User: The target is the bacterial TrpR-like protein YerC/YecD: MTDQITSPQTTELFEAMLSLKTVDECRSFFRDLCTIGEIEAMTERFQVAKLIDQKIPYREISRQTGSSTATITRVAHWMHHGMGGYRLMLDRAT

The starting minibinder is: SEAFEKEIRILRTLLGFIEENASELIDEYNQNGGKVNEEELEEAYDILIYYLRLGKKMGADRNPDVRELYEGFSEIFEKVEELREKVAQ

Predicted starting complex, target first:
């Protein structure tokens, strides 16, 4: 089951995420739900997306984040040709 | 148009990122006795296929800027495909 983004179960997960009210609630839920490595990977991807949006060149993104070229490339691809999720969140932060 | 020119600039940035990623995979293979992160290699391959298809859709046969990008992606794709074959035996 590699692409179950619209199942009732994934929708229930998204609805639970929508109910989070504070950063502390997010910490609690994501810490229970995810491994530390998963949280770190998600955090890293979001930071890379912010830097790409600021037009920071690859080498500086790599220096600031320590991210691999695979990570930077993946985020750039999804940011520009994905589902629009990165763009949505970055627009809300500014 | 402004939207088209913006997309060309975005694609040029992506070409640079994809080139760096492919170069690192090739270097990893050469420097580590033929060992490479195969999941990252397959992802690089899949992303390159996406941009080759996008370049055709955007008119690589009709627009010089799109053609230049398509040729850039194609060059990287050939290197990644060759590496992929070496890894697969």
């Amino acid at each position: 089951m590699t692409d179950q983004i619209t199942s009732p179960q994934t929708t229930e997960l998204f609805e639970a995420m929508l109910s989070l009210k504070t950063v502390d609630e997010c910490r609690s839920f994501f810490r229970d739900l995810c491994t530390i490595g998963e949280i770190e990977a998600m955090t890293e991807r979001f930071q890379v997306a912010k830097l790409i949006d600021q037009k920071i060149p690859y080498r500086e993104i790599s220096r600031q984040t320590g991210s691999s070229t695979a990570t930077i490339t993946r985020v750039a691809h999804w940011m520009h040709h994905g589902m629009g999720g990165y763009r949505l969140m970055l627009d809300r932060a500014t | 148009s402004e939207a088209f020119e913006k997309e060309i600039r975005i694609l040029r940035t992506l070409l640079g990122f994809i080139e760096e990623n492919a170069s690192e995979l090739i270097d990893e293979y050469n420097q580590n006795g033929g060992k490479v992160n195969e999941e990252e290699l397959e992802e690089a391959y899949d992303i390159l296929i996406y941009y080759l298809r996008l370049g055709k859709k955007m008119g690589a046969d009709r627009n010089p800027d799109v053609r230049e990008l398509y040729e850039g992606f194609s060059e990287i794709f050939e290197k990644v495909e060759e590496l992929r074959e070496k890894v697969a035996q």

Where do they meet?

Model: Two binder helices cover a helical patch comprising target Y58 and residues from T69 to H81. All structures and binding outcomes here are computed, not measured.

User: Binder F17 contacts target Y58, I72, T73 and A76, with a backbone hydrogen bond to T73. Would F17L be a step backward?

Model: No, a predicted step forward. L17 keeps Y58 and I72. Around target T69, binder E20 gains contact, E24 loses its packing and N21 loses its hydrogen bond. Leucine may fit more comfortably than the ring. This variant becomes the parent sequence, the baseline for further mutations.

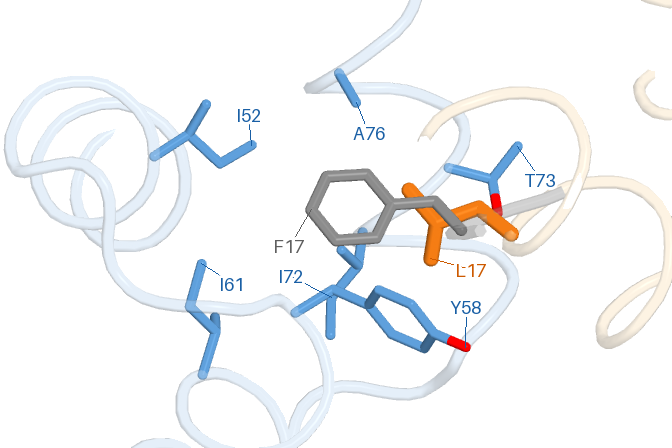
F17L near target Y58, I72 and T73, with the old side chain gray, the new orange and the target blue. Throughout, dashed lines are the polar contacts of just the one model drawn; the text follows the consensus of the predictions, so the two can differ.

User: L14 meets target A76 and H80, while E20 touches T69 and hydrogen-bonds to Y58. How would you classify binding with L14Q plus E20F?

Model: Sharply decreased, by prediction. No reliable complex emerges. Losing a hydrophobic contact, a hydrogen bond or both could be responsible.

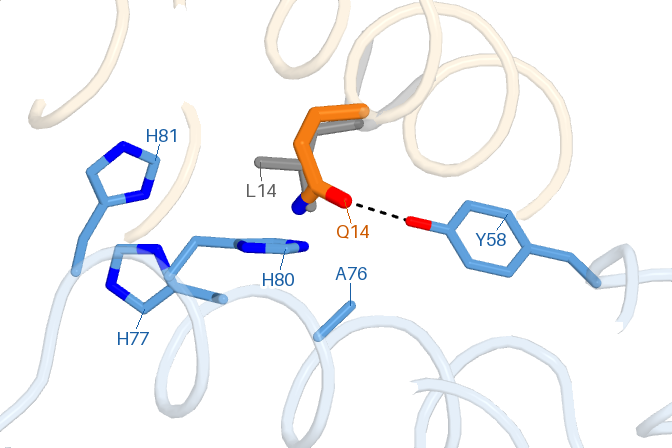
L14Q near target A76 and H80.

User: L14D and Y50S change the residues against target A76/H80 and H77/H81, respectively. Would this variant lose grip?

Model: Yes, its predicted grip loosens greatly, and its placement is uncertain. Aspartate probably suits a nonpolar contact poorly, and serine cannot fill a ring's space.

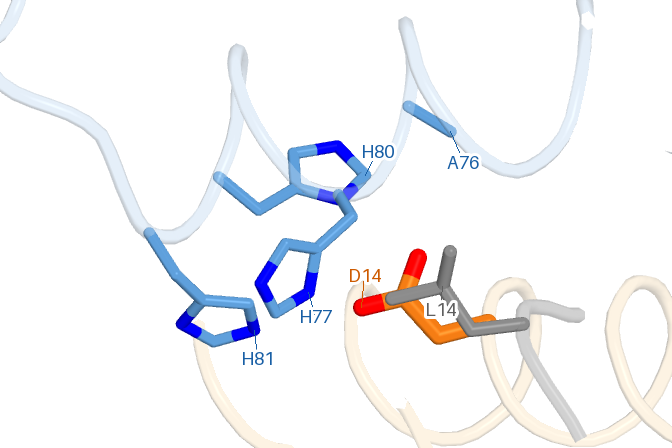
L14D beside target A76 and H80.

User: I10 rests against target H80. What is the expected effect of I10H?

Model: It is expected to diminish binding. H10 still meets H80, and binder N21 and E24 regain their T69 interactions, but E7 loses its hydrogen bond to target H81, which may outweigh those gains.

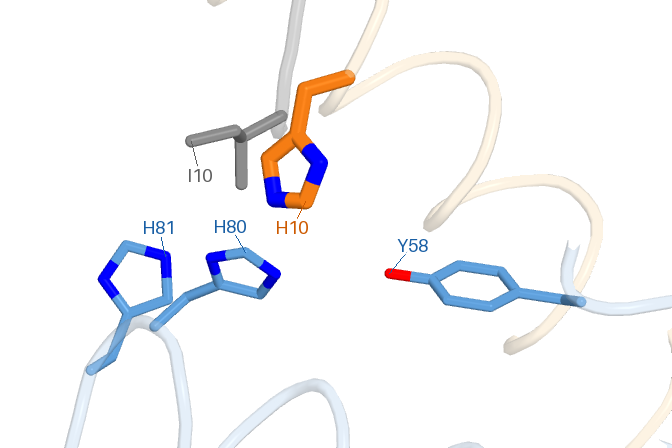
I10H near target H80 and H81.

User: E7 hydrogen-bonds to target H81, and Y50 lies against H77 and H81. Would E7Q with Y50S be a setback?

Model: Yes, predicted binding worsens. Q7 makes no lasting contact and S50 only grazes H77. Either loss could loosen the hold on these histidines.

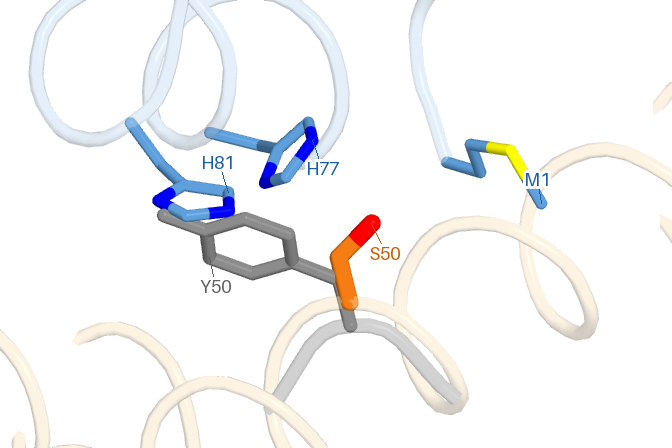
Y50S near target H77 and H81.

User: L17 contacts target Y58 and I72. Does L17I leave binding increased, decreased or unchanged?

Model: About unchanged in the prediction. I17 keeps Y58 and trades I72 for T73, while binder N21 and E24 recover their T69 interactions. Similar size and hydrophobicity seem sufficient. The parent sequence keeps leucine.

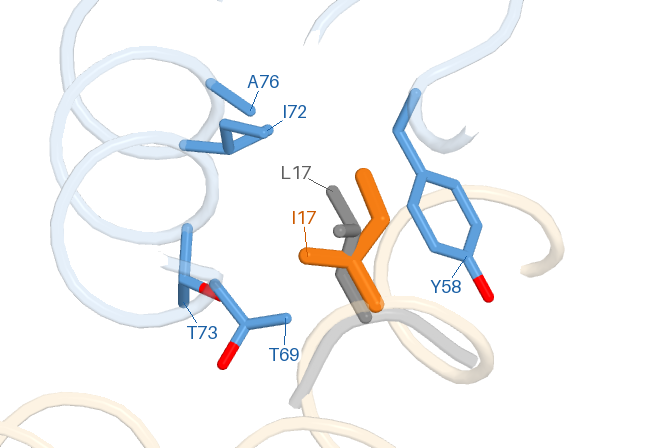
L17I among target Y58, I72 and T73.

User: Y50 and Y51 both contact target H77 and H81, with Y51 hydrogen-bonding to each. Would Y50T plus Y51H loosen the grip?

Model: Yes, the modelled grip loosens severely, leaving no dependable arrangement. The shorter side chains probably cannot reproduce the tyrosines' coverage and reach, though their effects cannot be separated.

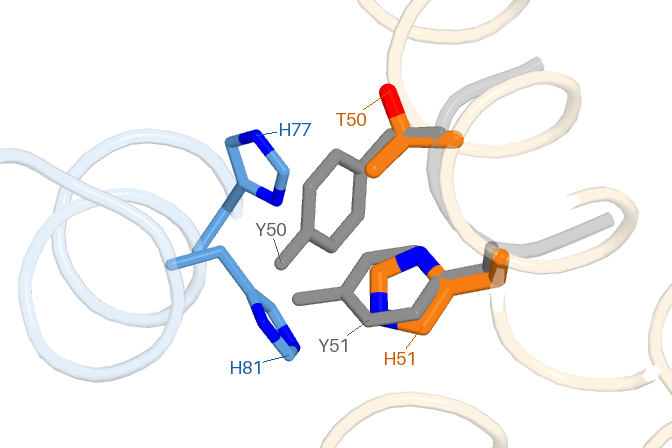
Y50T and Y51H facing target H77 and H81.

User: Neither T13 nor A44 contacts the target consistently. What should I expect from T13E with A44L?

Model: They are expected to enhance binding. E13 brushes target Y58, and L44 brushes T73. The longer side chains may extend the interface, but such faint contacts explain little, and neither earns individual credit. Both enter the parent sequence.

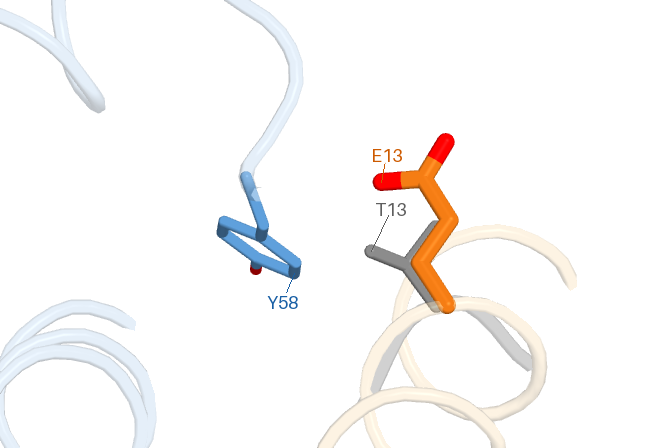
T13E beside target Y58.

User: E7 hydrogen-bonds to target H81, and E13 skims Y58. Would E7L with E13Q be a step backward?

Model: Yes, predicted binding worsens greatly. L7 only grazes H81, while Q13 still skims Y58. Losing a hydrogen bond and two negative charges may matter, though the contacts hardly explain so large a drop.

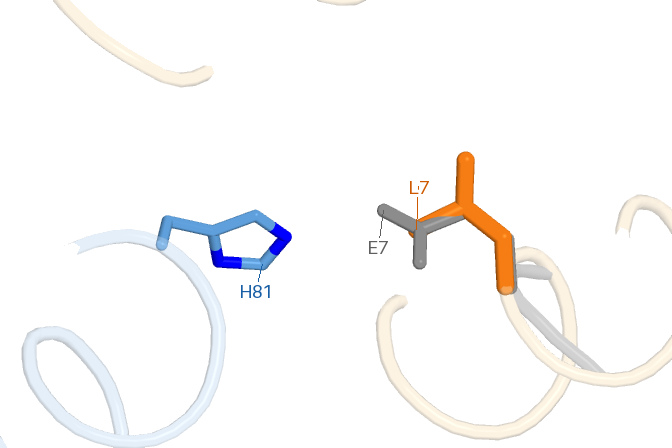
E7L beside target H81.

User: L14 sits against target A76 and H80. How would you classify binding with L14W?

Model: Strongly decreased, by prediction. No clear binding mode appears. Tryptophan is hydrophobic but much bulkier, suggesting limited room here.

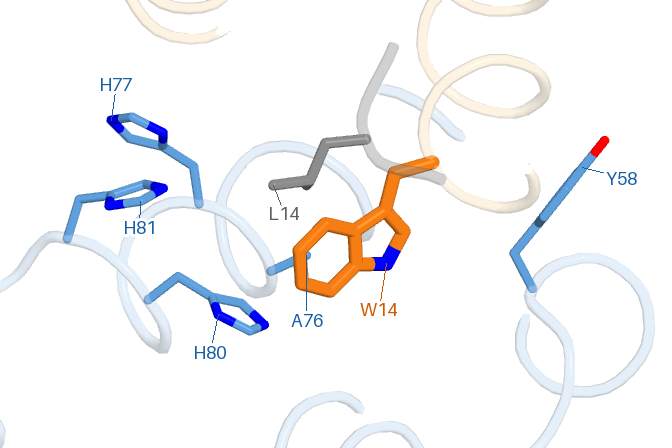
L14W near target A76, H77 and H80.

User: E20 now forms a salt bridge with target R59 and touches T69. Would E20D cost grip?

Model: No, the predicted grip stays about the same. D20 loses T69 but keeps the salt bridge, so charge may matter more than length. The parent sequence retains E20.

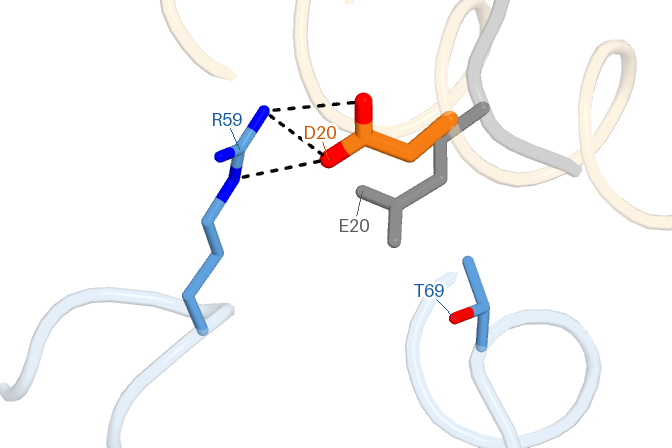
E20D with target R59 and T69.

User: I47 contacts target M1 and H77. What is expected of I47P?

Model: It is expected to diminish binding severely. The binder has no well-defined placement. Proline lacks the backbone hydrogen that helices use for bonding and probably distorts the binder's second helix.

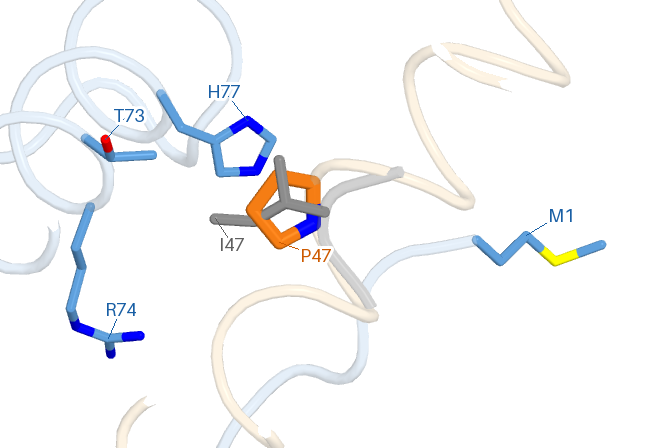
I47P near target M1 and H77.

User: L14 meets target A76 and H80, and E43 forms a salt bridge with R74. Would L14E plus E43K set the binder back?

Model: Yes, computed binding is far worse, with no trustworthy complex. Either a charge buried beside target A76 or repulsion between lysine and R74 could contribute.

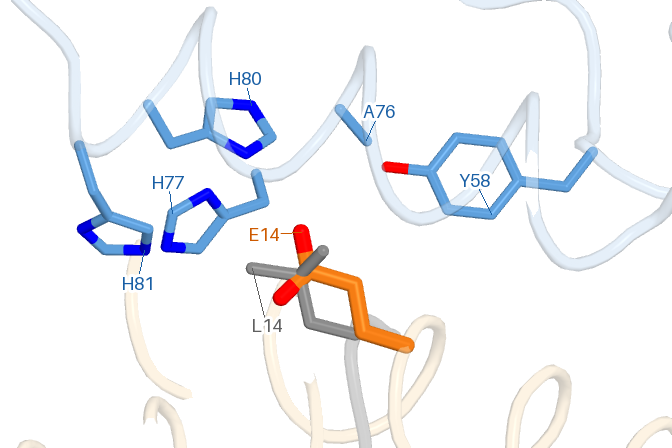
L14E facing target A76 and H80.

User: L17 now touches target Y58, I72 and T73. Is binding increased, decreased or unchanged with L17E?

Model: Decreased, in the prediction. E17 keeps those partners and adds T69, as does binder E24, but L14 loses target H80. Stripping water from a carboxylate probably costs more than the added contacts repay.

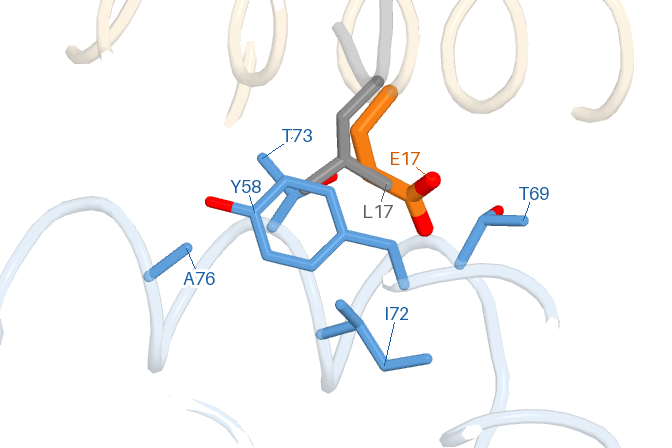
L17E among target Y58, T69, I72 and T73.

User: Would L17K, replacing that same leucine against target Y58, I72 and T73, weaken the grip?

Model: Yes, the predicted grip loosens greatly. K17 keeps Y58 and T73 but loses I72, while binder E24 settles against T69. This partly nonpolar spot seems to disfavor either charge.

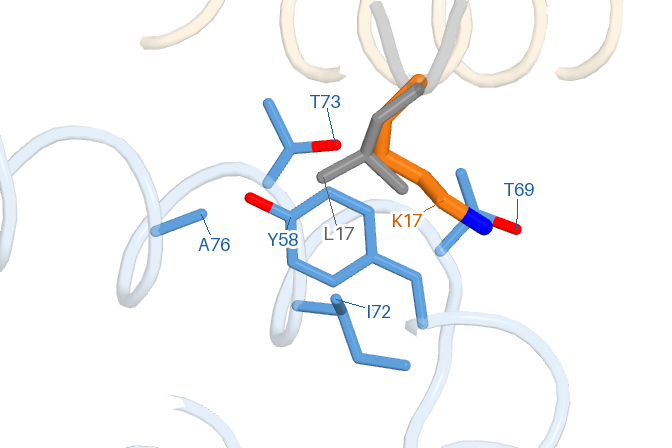
L17K among target Y58, I72 and T73.

User: L11 lightly touches target H81, as E13 does Y58. What is the expected effect of L11K with E13D?

Model: They are expected to diminish binding sharply. No convincing complex forms, which those marginal contacts do not explain. Lysine might disturb the binder's own packing, but neither mutation is tested alone.

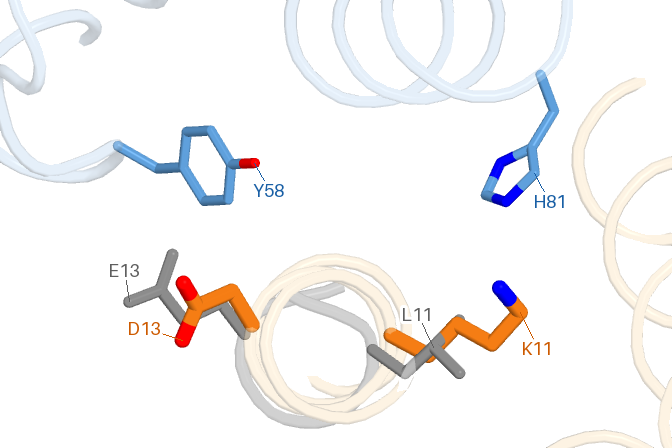
L11K and E13D with target H81 and Y58.

User: E40 lies against target A70. Would E40D be a step backward?

Model: No, a predicted step forward. D40 also meets A70, so the contacts leave the gain unexplained. The parent sequence takes on D40.

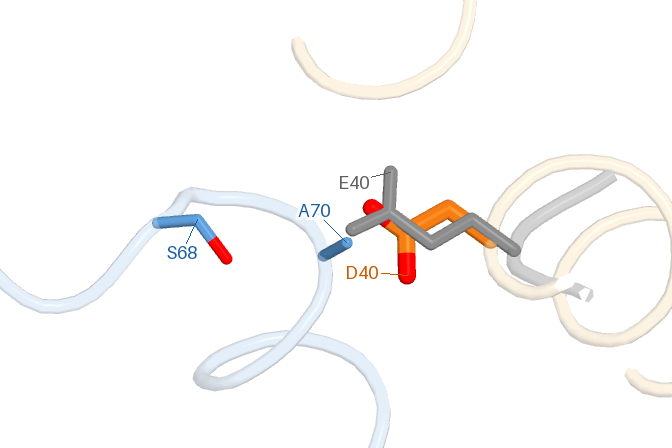
E40D near target S68 and A70.

User: I18 grazes target T73, and L54 grazes H81. How would you classify binding with I18W plus L54H?

Model: Greatly decreased, by prediction. W18 presses against T73 and H77, while H54 still grazes H81. Binder L14 trades target A76 for Y58, L17 gains T69, and N21 loses A70. Tryptophan may shift the first helix, although histidine could also contribute.

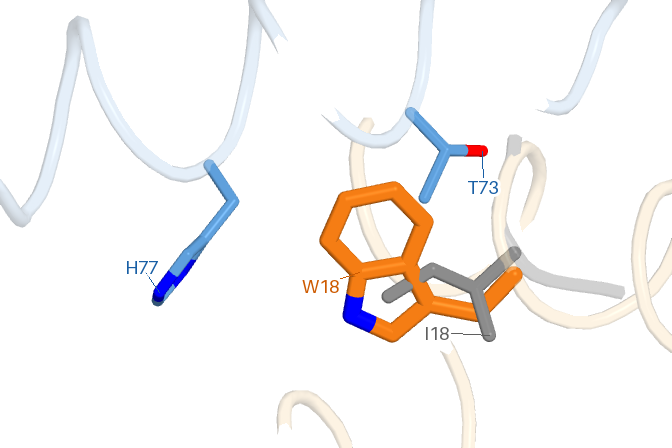
I18W beside target T73 and H77.

User: Which variant ranks best overall?

Model: The one carrying T13E, F17L, E40D and A44L, predicted to bind far better than the start, with a confidently modelled interface: SEAFEKEIRILRELLGLIEENASELIDEYNQNGGKVNEEDLEELYDILIYYLRLGKKMGADRNPDVRELYEGFSEIFEKVEELREKVAQ

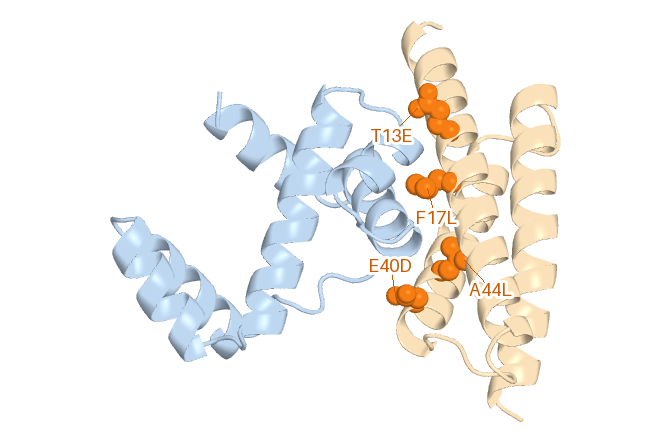
The final complex, with the target pale blue, the binder pale orange and the mutated side chains as orange spheres.

User: What does this target want from a binder?

Model: The predictions favor a center of medium-sized aliphatic side chains: L14 against target A76 and H80, leucine or isoleucine at 17 by Y58, I10 against H80, and I47 against H77. Binder Y50 and Y51 cover target H77 and H81, with Y51 supplying hydrogen bonds.

Around that center, they favor polar residues: binder E7 at target H81, E43 at R74, D40 at A70, an acid at 20 near R59, and N21 and E24 by T69. Binder E13 and L44 are favored as a pair.

They disfavor aromatic bulk at 14 or 17, charge at 17, histidine at 10 and proline at 47. Polar residues at 14 and smaller replacements for the tyrosines also look risky, though that evidence comes only from paired mutations.